Researcher: The target is a putative CRISPR-associated protein Cas2 from Rhodospirillales: MIVICLSDTADRFHGFLRSVMLNVHPGVYVSMDLDKGSRERIWDILTRWWEAEPRGMVLMIHRDTRKSMDLDLRSLGAPKRTIVDYDDHYALRRKATE

The starting design is an antibody Fv: VH: QITLKESGPTLVKPTQTLTLTCTVSGFSLTSFMVHWIRQPPGKALEWLGVIYPSGLTYYNAAFMSRLTITKDNSKNQVVLTMNNMDPVDTATYYCAREGPYLDGFAYWGQGTLVTVSS VL: DIQMTQSPSSLSASVGDRVTITCKASQDIIFFVAWYQQKPGKAPKLLIYDATSLHTGVPDRFSGSGYGTDFTFTISSLQPEDIATYFCQQDLRYPFTFGQGTKLEIK

Backbone model:
Amino acid sequence: MIVICLSDTADRFHGFLRSVMLNVHPGVYVSMDLDKGSRERIWDILTRWWEAEPRGMVLMIHRDTRKSMDLDLRSLGAPKRTIVDYDDHYALRRKATE
Amino acid sequence: QITLKESGPTLVKPTQTLTLTCTVSGFSLTSFMVHWIRQPPGKALEWLGVIYPSGLTYYNAAFMSRLTITKDNSKNQVVLTMNNMDPVDTATYYCAREGPYLDGFAYWGQGTLVTVSS
Amino acid sequence: DIQMTQSPSSLSASVGDRVTITCKASQDIIFFVAWYQQKPGKAPKLLIYDATSLHTGVPDRFSGSGYGTDFTFTISSLQPEDIATYFCQQDLRYPFTFGQGTKLEIK
């Protein structure tokens, strides 16, 4: 499962994601059937579009068994965050260099 | 000036491993991904795979079991390795790069013809 | 995998003619289509990207149109140097896939 959230991005981001994912809420897109390669290509397209017109925020959440909660987070236009396991609960950690 | 150039053997025997090197210039492998694409004589182009700046790779499932793409950022080299070559793998092999906005394959090597025969 | 079905497979036309080549994707690819020209013994040359955008240095007699699954490539007035094979390609999803090509000849 892959989730992409858009906030204040250009309209073309929404148009693109509606063509490849299910729009489940304003600015929230989900897919259960995109493979790893398609996910990475979609992220590459969003990254290049965002770099050409840096506006708003993009967040992607996808399954990654190498990470805490089996989730990986990526963002554009917002501080990068990591899920951290503190023994008996999960928290978000912001990277200092972002 | 952005360039890519394929090098390696032009004749391979069946079952042998093919190793091709793509030498790039005018851009950094830490900033751009590089693709491998082949074309059997008289046939359509076939996308083989890609290597990302991070070293992450994606392969066409049809070749996945015998295909490896690696790189050396400091040498400006991307290496294709394909095991267990067969005469049907006879093709011109290209390395290619997309435009800066992922807007088509704007940059191609000249290609190298690899013949697989006994 | 997204199949790109190109037609016709070959085409013969006179200098000055309008030439049209079509490409159909097996799935919605929005506008993520590129068109290439390939001459014998040479690497493909990018002509059109994003379905309609002309690559730098490409003459304006070349154009593309379409959205979704049905795409068209047009040469408005065929020139002798346009003898080549033309391919469409989708670049939305891995694996990238190419049409079988259209071999264009001058009468």
């Amino acid at each position: 499962m892959i989730v992409i959230c858009l906030s204040d991005t250009a309209d073309r981001f929404h148009g693109f994601l509606r063509s490849v994912m299910l729009n489940v809420h304003p600015g929230v897109y989900v897919s259960m059937d995109l493979d790893k390669g398609s996910r990475e290509r979609i992220w590459d397209i969003l990254t290049r579009w965002w770099e050409a017109e840096p506006r708003g925020m993009v967040l992607m959440i996808h399954r990654d068994t190498r990470k805490s909660m089996d989730l990986d987070l990526r963002s554009l236009g917002a501080p990068k965050r990591t899920i951290v396991d503190y023994d008996d609960h999960y928290a978000l950690r912001r990277k200092a260099t972002e | 000036q952005i360039t890519l150039k394929e090098s390696g053997p032009t004749l391979v025997k069946p079952t042998q491993t093919l190793t091709l090197t793509c030498t790039v210039s005018g851009f950094s492998l830490t900033s751009f991904m590089v693709h491998w694409i082949r074309q059997p004589p008289g046939k359509a182009l076939e996308w083989l795979g890609v290597i990302y700046p991070s070293g992450l790779t994606y392969y066409n499932a049809a070749f996945m079991s015998r295909l490896t793409i690696t790189k050396d950022n400091s040498k400006n080299q991307v290496v294709l390795t394909m095991n267990n070559m067969d005469p049907v793998d006879t093709a011109t092999y290209y390395c290619a790069r997309e435009g800066p906005y992922l807007d088509g394959f704007a940059y191609w090597g000249q290609g190298t013809l690899v013949t697989v025969s006994s | 995998d997204i199949q790109m079905t190109q037609s016709p497979s070959s085409l013969s036309a006179s200098v000055g003619d309008r030439v049209t080549i079509t490409c159909k994707a097996s799935q919605d690819i929005i506008f993520f289509v590129a068109w290439y020209q390939q001459k014998p013994g040479k690497a493909p040359k990018l002509l059109i990207y994003d379905a309609t955008s002309l690559h730098t240095g490409v003459p304006d007699r070349f154009s593309g149109s379409g959205y979704g699954t049905d795409f068209t490539f047009t040469i408005s007035s065929l020139q002798p140097e346009d003898i080549a094979t033309y391919f469409c390609q989708q670049d939305l999803r891995y694996p990238f896939t190419f049409g079988q090509g259209t071999k264009l000849e001058i009468k």

How does it sit on the target?

Modeller: It has no reliably predicted placement. All structures and effects on binding here are computed rather than measured, and may be mistaken. Numbering is sequential along each chain; antibody residues are marked heavy or light, and the rest are the target's.

Researcher: Light Y94, in CDR-L3, has no dependable contacts. How does light Y94R compare with the start in predicted affinity?

Modeller: It falls short, so the tyrosine stays. The mutant's placement is also uncertain, and contacts cannot explain the loss.

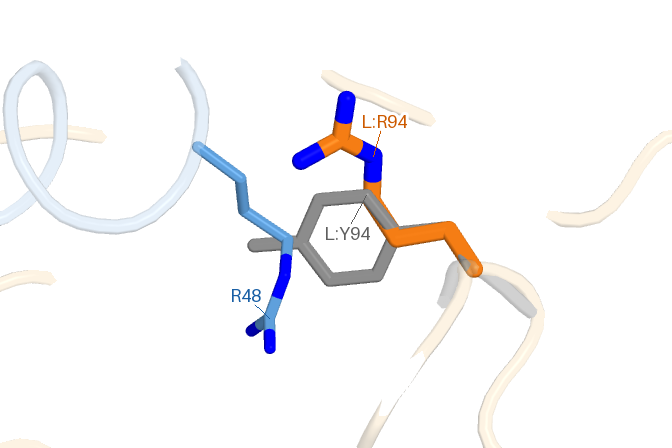
Light Y94R with target R48, the old binder laid onto the new pose, showing the old side chain in gray, the new in orange and the target residue in blue. Only one of the repeated predictions is pictured each time, with dashes for its possible hydrogen bonds; the text goes by what most predictions agree on, which may be fewer bonds.

Researcher: Light L92, in the same loop, is equally hard to place. Briefly: light L92Y and predicted binding?

Modeller: Impairs it. The pose remains unsettled, so the cause is unclear.

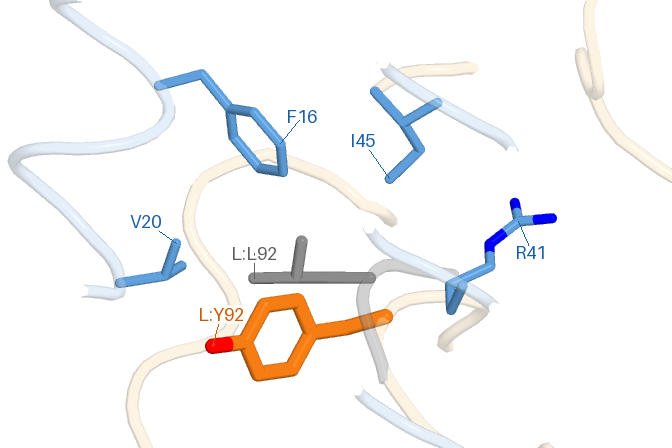
Light L92Y with target F16, V20, R41 and I45.

Researcher: In CDR-L1, the partners of light F32 are unknown. Is predicted binding lost with light F32M?

Modeller: Yes, it declines. A flexible methionine may replace a flat ring poorly, though there is no trustworthy pose to support that.

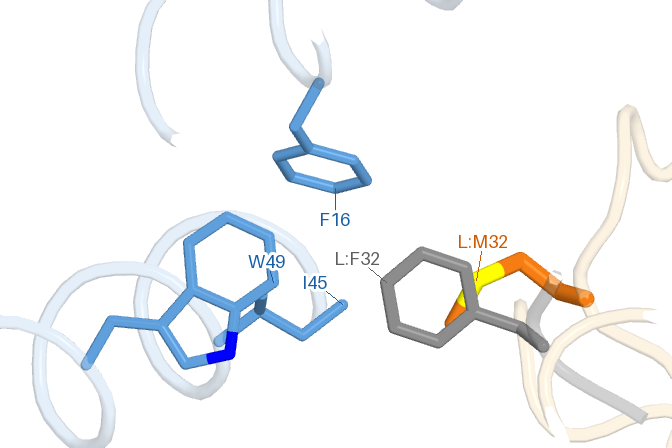
Light F32M with target F16, I45 and W49.

Researcher: Heavy D103, in CDR-H3, also lacks defined contacts. Following heavy D103F, how does the mutant compare with the start?

Modeller: It is predicted to bind better and becomes the best design so far. The antibody now has a credible pose, with the new ring against target R41, I45 and R48. Phenylalanine probably suits the nonpolar surface formed by the isoleucine and the arginines' hydrocarbon stems.

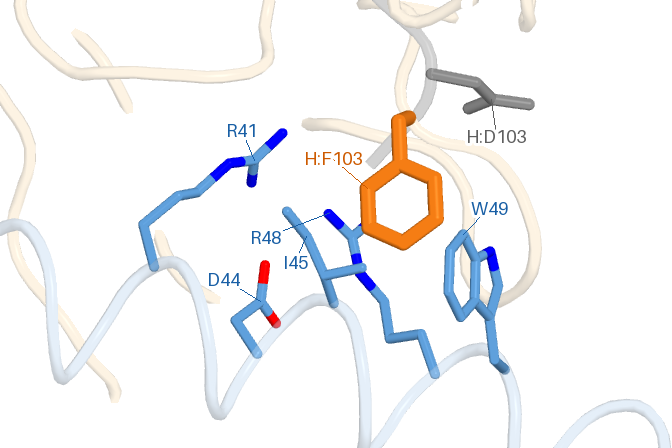
Heavy D103F with target R41, D44, I45, R48 and W49.

Researcher: Light R93, in CDR-L3, only grazes target V20. Is light R93F a help, a hindrance or neither?

Modeller: A predicted help, and it is carried forward. The ring lies against target V20, S38, R41 and I42. Meanwhile heavy E98 stops packing against R48, heavy L102 loses its backbone hydrogen bond to R48, and heavy F103 leaves R41. Covering the valine and isoleucine, and removing a positive charge near R41, may outweigh those losses.

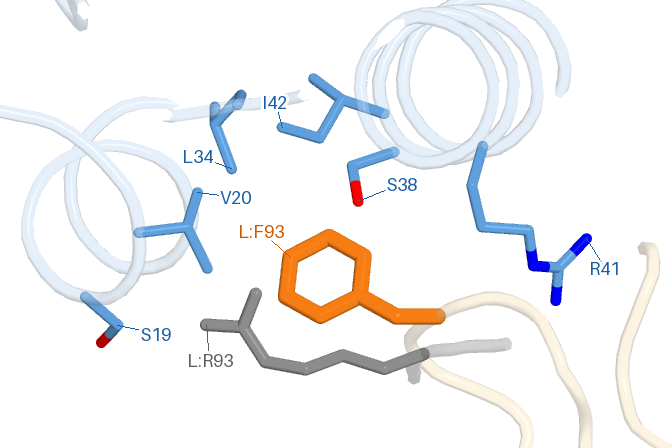
Light R93F with target S19, V20, L34, S38, R41 and I42.

Researcher: Heavy Y101, in CDR-H3, brushes target R48 and A52. How does heavy Y101F compare with the best design so far?

Modeller: It matches it closely in predicted affinity and is not kept. Phenylalanine rests on target E51 and A52, while heavy L56 loses contact with E40. These changes may cancel, and the hydroxyl seems to matter little.

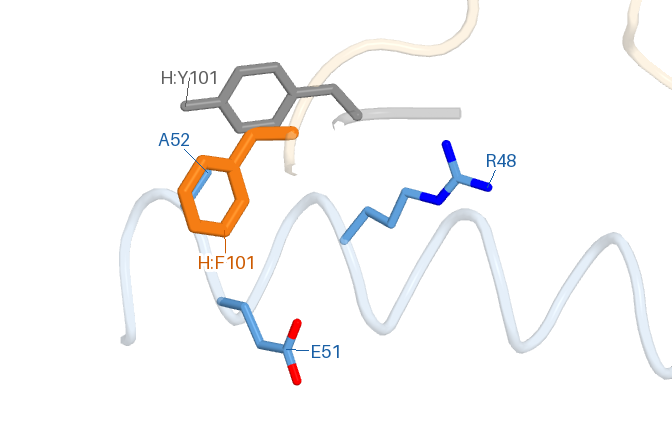
Heavy Y101F with target R48, E51 and A52.

Researcher: Light F96, in CDR-L3, leans on target R41. What does light F96I do to predicted binding?

Modeller: Impairs it greatly, and the antibody can no longer be placed reliably. An aromatic face can attract arginine's positive charge, an interaction that isoleucine lacks and that may matter here.

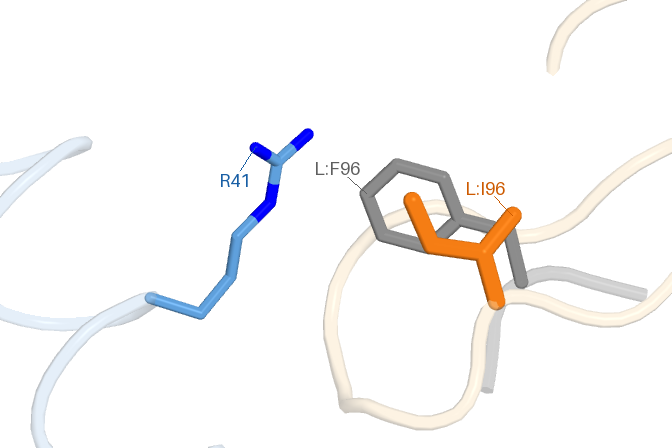
Light F96I with target R41.

Researcher: Heavy P100, in CDR-H3, makes no consistent contact with the target. Is binding lost with heavy P100R?

Modeller: No, a gain is predicted, and the substitution is kept. The arginine only skims target R48, but heavy G99 gains a backbone hydrogen bond to R48 and heavy E98 packs against it again. On the other hand, heavy E98 approaches the like-charged D44, and heavy Y52 loses its hydrogen bond and packing with D44. The benefit may be indirect, with removal of proline letting the loop settle around R48.

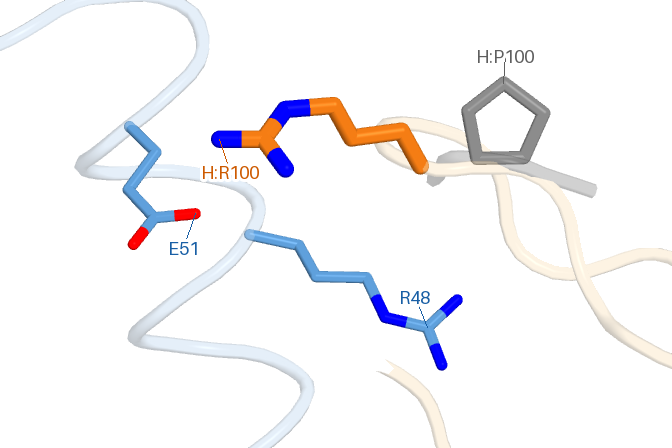
Heavy P100R with target R48 and E51.

Researcher: Heavy Y58, in CDR-H2, lies over target G37. Following heavy Y58T, how does binding compare with the best design so far?

Modeller: It is predicted to be far worse. Threonine hardly reaches G37. Glycine leaves the helix backbone exposed, and a broad ring probably covers it much better than a short, branched side chain.

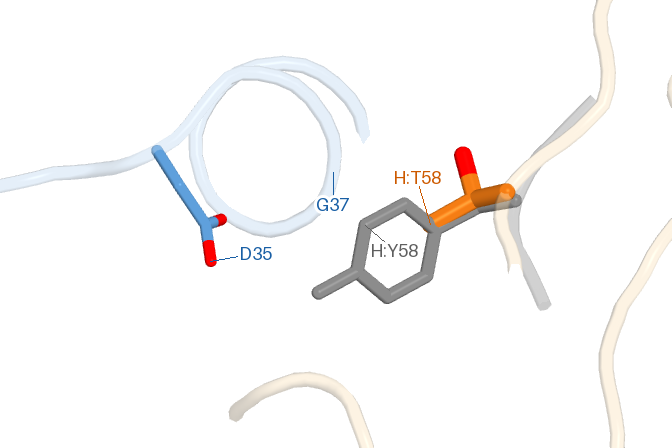
Heavy Y58T with target D35 and G37.

Researcher: Light D91, in CDR-L3, makes a backbone hydrogen bond to target R41. What is your verdict on light D91Y?

Modeller: A hindrance to predicted binding. That bond survives, but heavy G99 loses its bond to target R48, and heavy F103 comes off I45 and R48. The bulky tyrosine may be displacing CDR-H3.

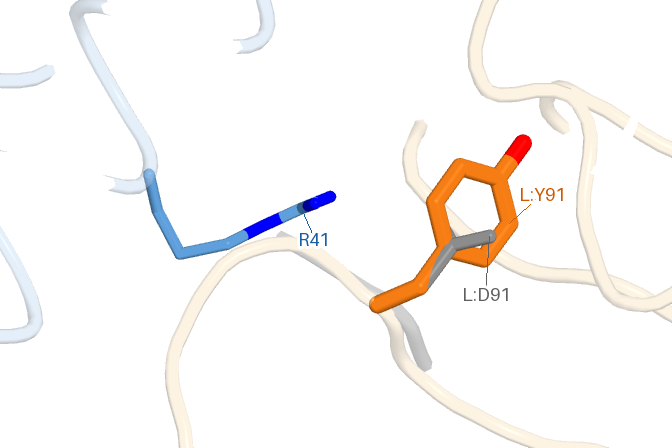
Light D91Y with target R41.

Researcher: With heavy R100 now present, light F96 still rests on target R41. How does light F96I compare in this background?

Modeller: Its predicted affinity falls far short of the best design so far. Isoleucine makes no lasting contact. Heavy F103 gains target D44 but loses W49, and light F93 loses V20 and I42, suggesting that light F96 also helps position other rings.

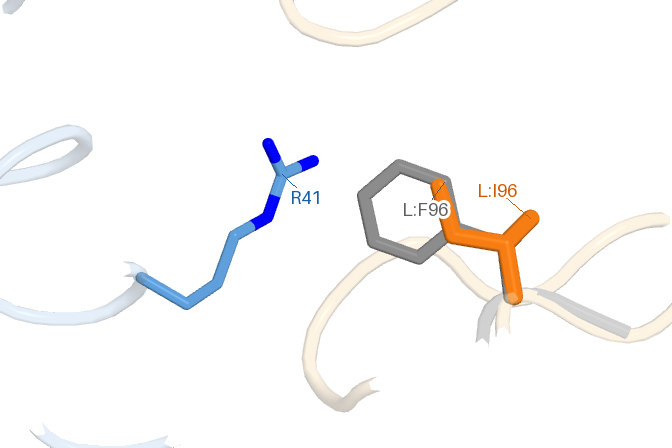
Light F96I with target R41.

Researcher: Light L92 now touches target F16 and makes a backbone hydrogen bond to R41. Briefly: light L92V and predicted binding?

Modeller: Weakens it. Valine keeps the F16 contact but loses the bond. Since the larger tyrosine also does worse in the starting design, leucine's particular shape may be what fits.

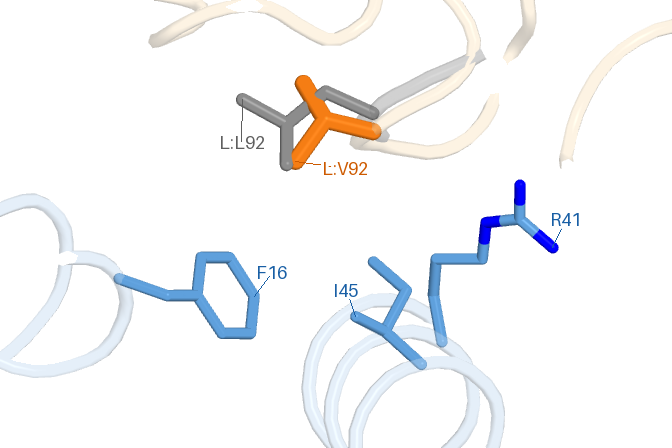
Light L92V with target F16, R41 and I45.

Researcher: Light F32 now nestles against target F16, I45 and W49. Is predicted binding lost with light F32V?

Modeller: Yes, it drops sharply. Valine has no stable target contact, and light I30 loses S19. Heavy Y52 regains its hydrogen bond to D44 and heavy E98 moves away from that charge, apparently without compensating. Together with the methionine mutant, this suggests the hydrophobic patch needs a broad ring.

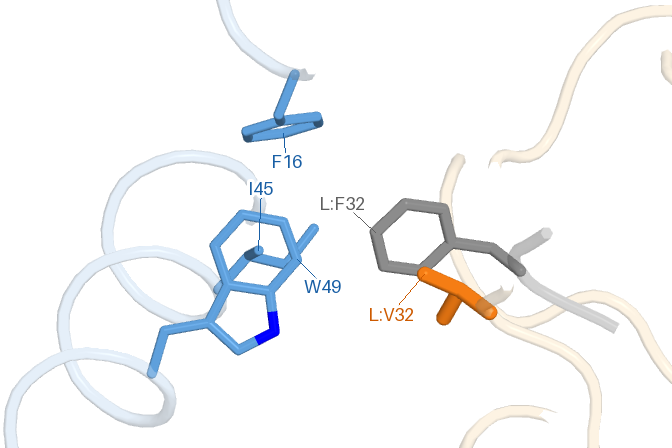
Light F32V with target F16, I45 and W49.

Researcher: Heavy Y58 still covers target G37. Following heavy Y58F, how does the mutant compare with the best design so far?

Modeller: It is predicted to bind better, and is kept. The ring now meets target K36 and E40 as well as G37. Given the threonine result, the ring seems to be the useful part, and shedding the hydroxyl may let it sit more snugly.

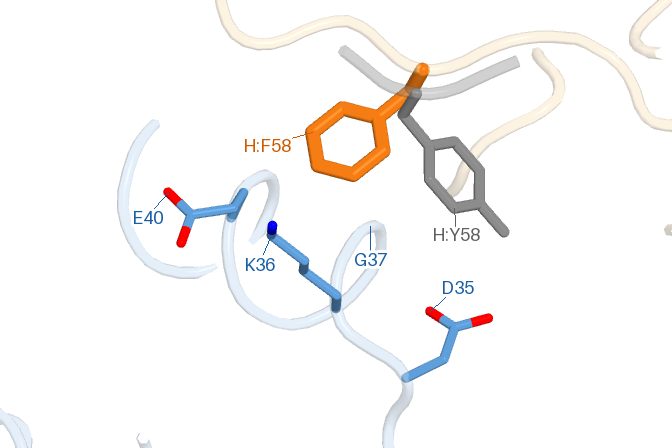
Heavy Y58F with target D35, K36, G37 and E40.

Researcher: Light F96 remains against target R41. Does light F96T help, hinder or do neither?

Modeller: It hinders predicted binding. Threonine holds no regular target contact, heavy F103 loses W49, light F93 loses V20, and light L92 loses its backbone bond to R41. As with isoleucine, removing the ring appears to loosen the surrounding interface.

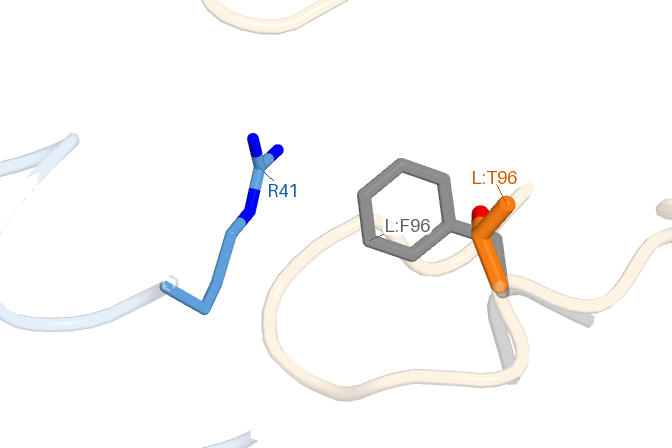
Light F96T with target R41.

Researcher: Which design is best overall?

Modeller: The one combining heavy Y58F, P100R and D103F with light R93F. It has a confidently modelled interface and is predicted to bind far better than the start. Its sequence is: VH: QITLKESGPTLVKPTQTLTLTCTVSGFSLTSFMVHWIRQPPGKALEWLGVIYPSGLTFYNAAFMSRLTITKDNSKNQVVLTMNNMDPVDTATYYCAREGRYLFGFAYWGQGTLVTVSS VL: DIQMTQSPSSLSASVGDRVTITCKASQDIIFFVAWYQQKPGKAPKLLIYDATSLHTGVPDRFSGSGYGTDFTFTISSLQPEDIATYFCQQDLFYPFTFGQGTKLEIK

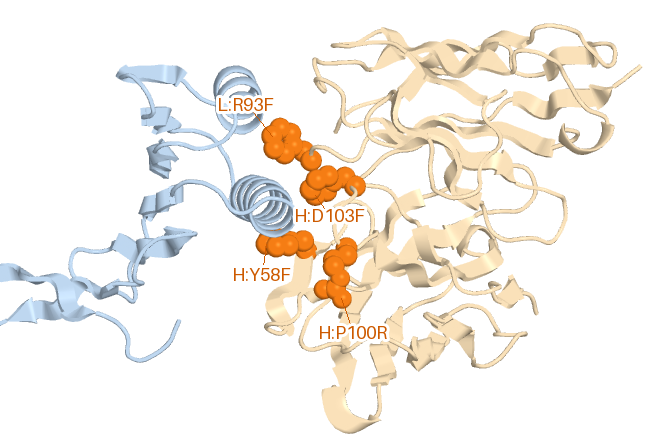
The whole final complex, with the target pale blue, the binder pale orange and side chains that differ from the start as orange spheres.

Researcher: What does this target want from a binder?

Modeller: The predictions favor aromatic rings across a mostly helical site. Phenylalanines at light 32 and heavy 103 share target I45 and W49, with the former also reaching F16. Others at light 93 cover V20 and I42, at light 96 meet R41, and at heavy 58 lie over G37.

Two target arginines anchor the polar contacts. R41 takes hydrogen bonds from the backbones of light D91 and L92, R48 from those of heavy G99 and L102, and heavy E98 forms salt bridges with both. Arginine is preferred to proline at heavy 100, perhaps for loop shape, while heavy 101 accepts tyrosine or phenylalanine.

The predictions argue against removing the rings at light 32, light 96 or heavy 58, putting tyrosine at light 91, or exchanging light L92 for valine or tyrosine. Arginine in place of light Y94 is also disfavored, though that comparison lacks a reliable pose.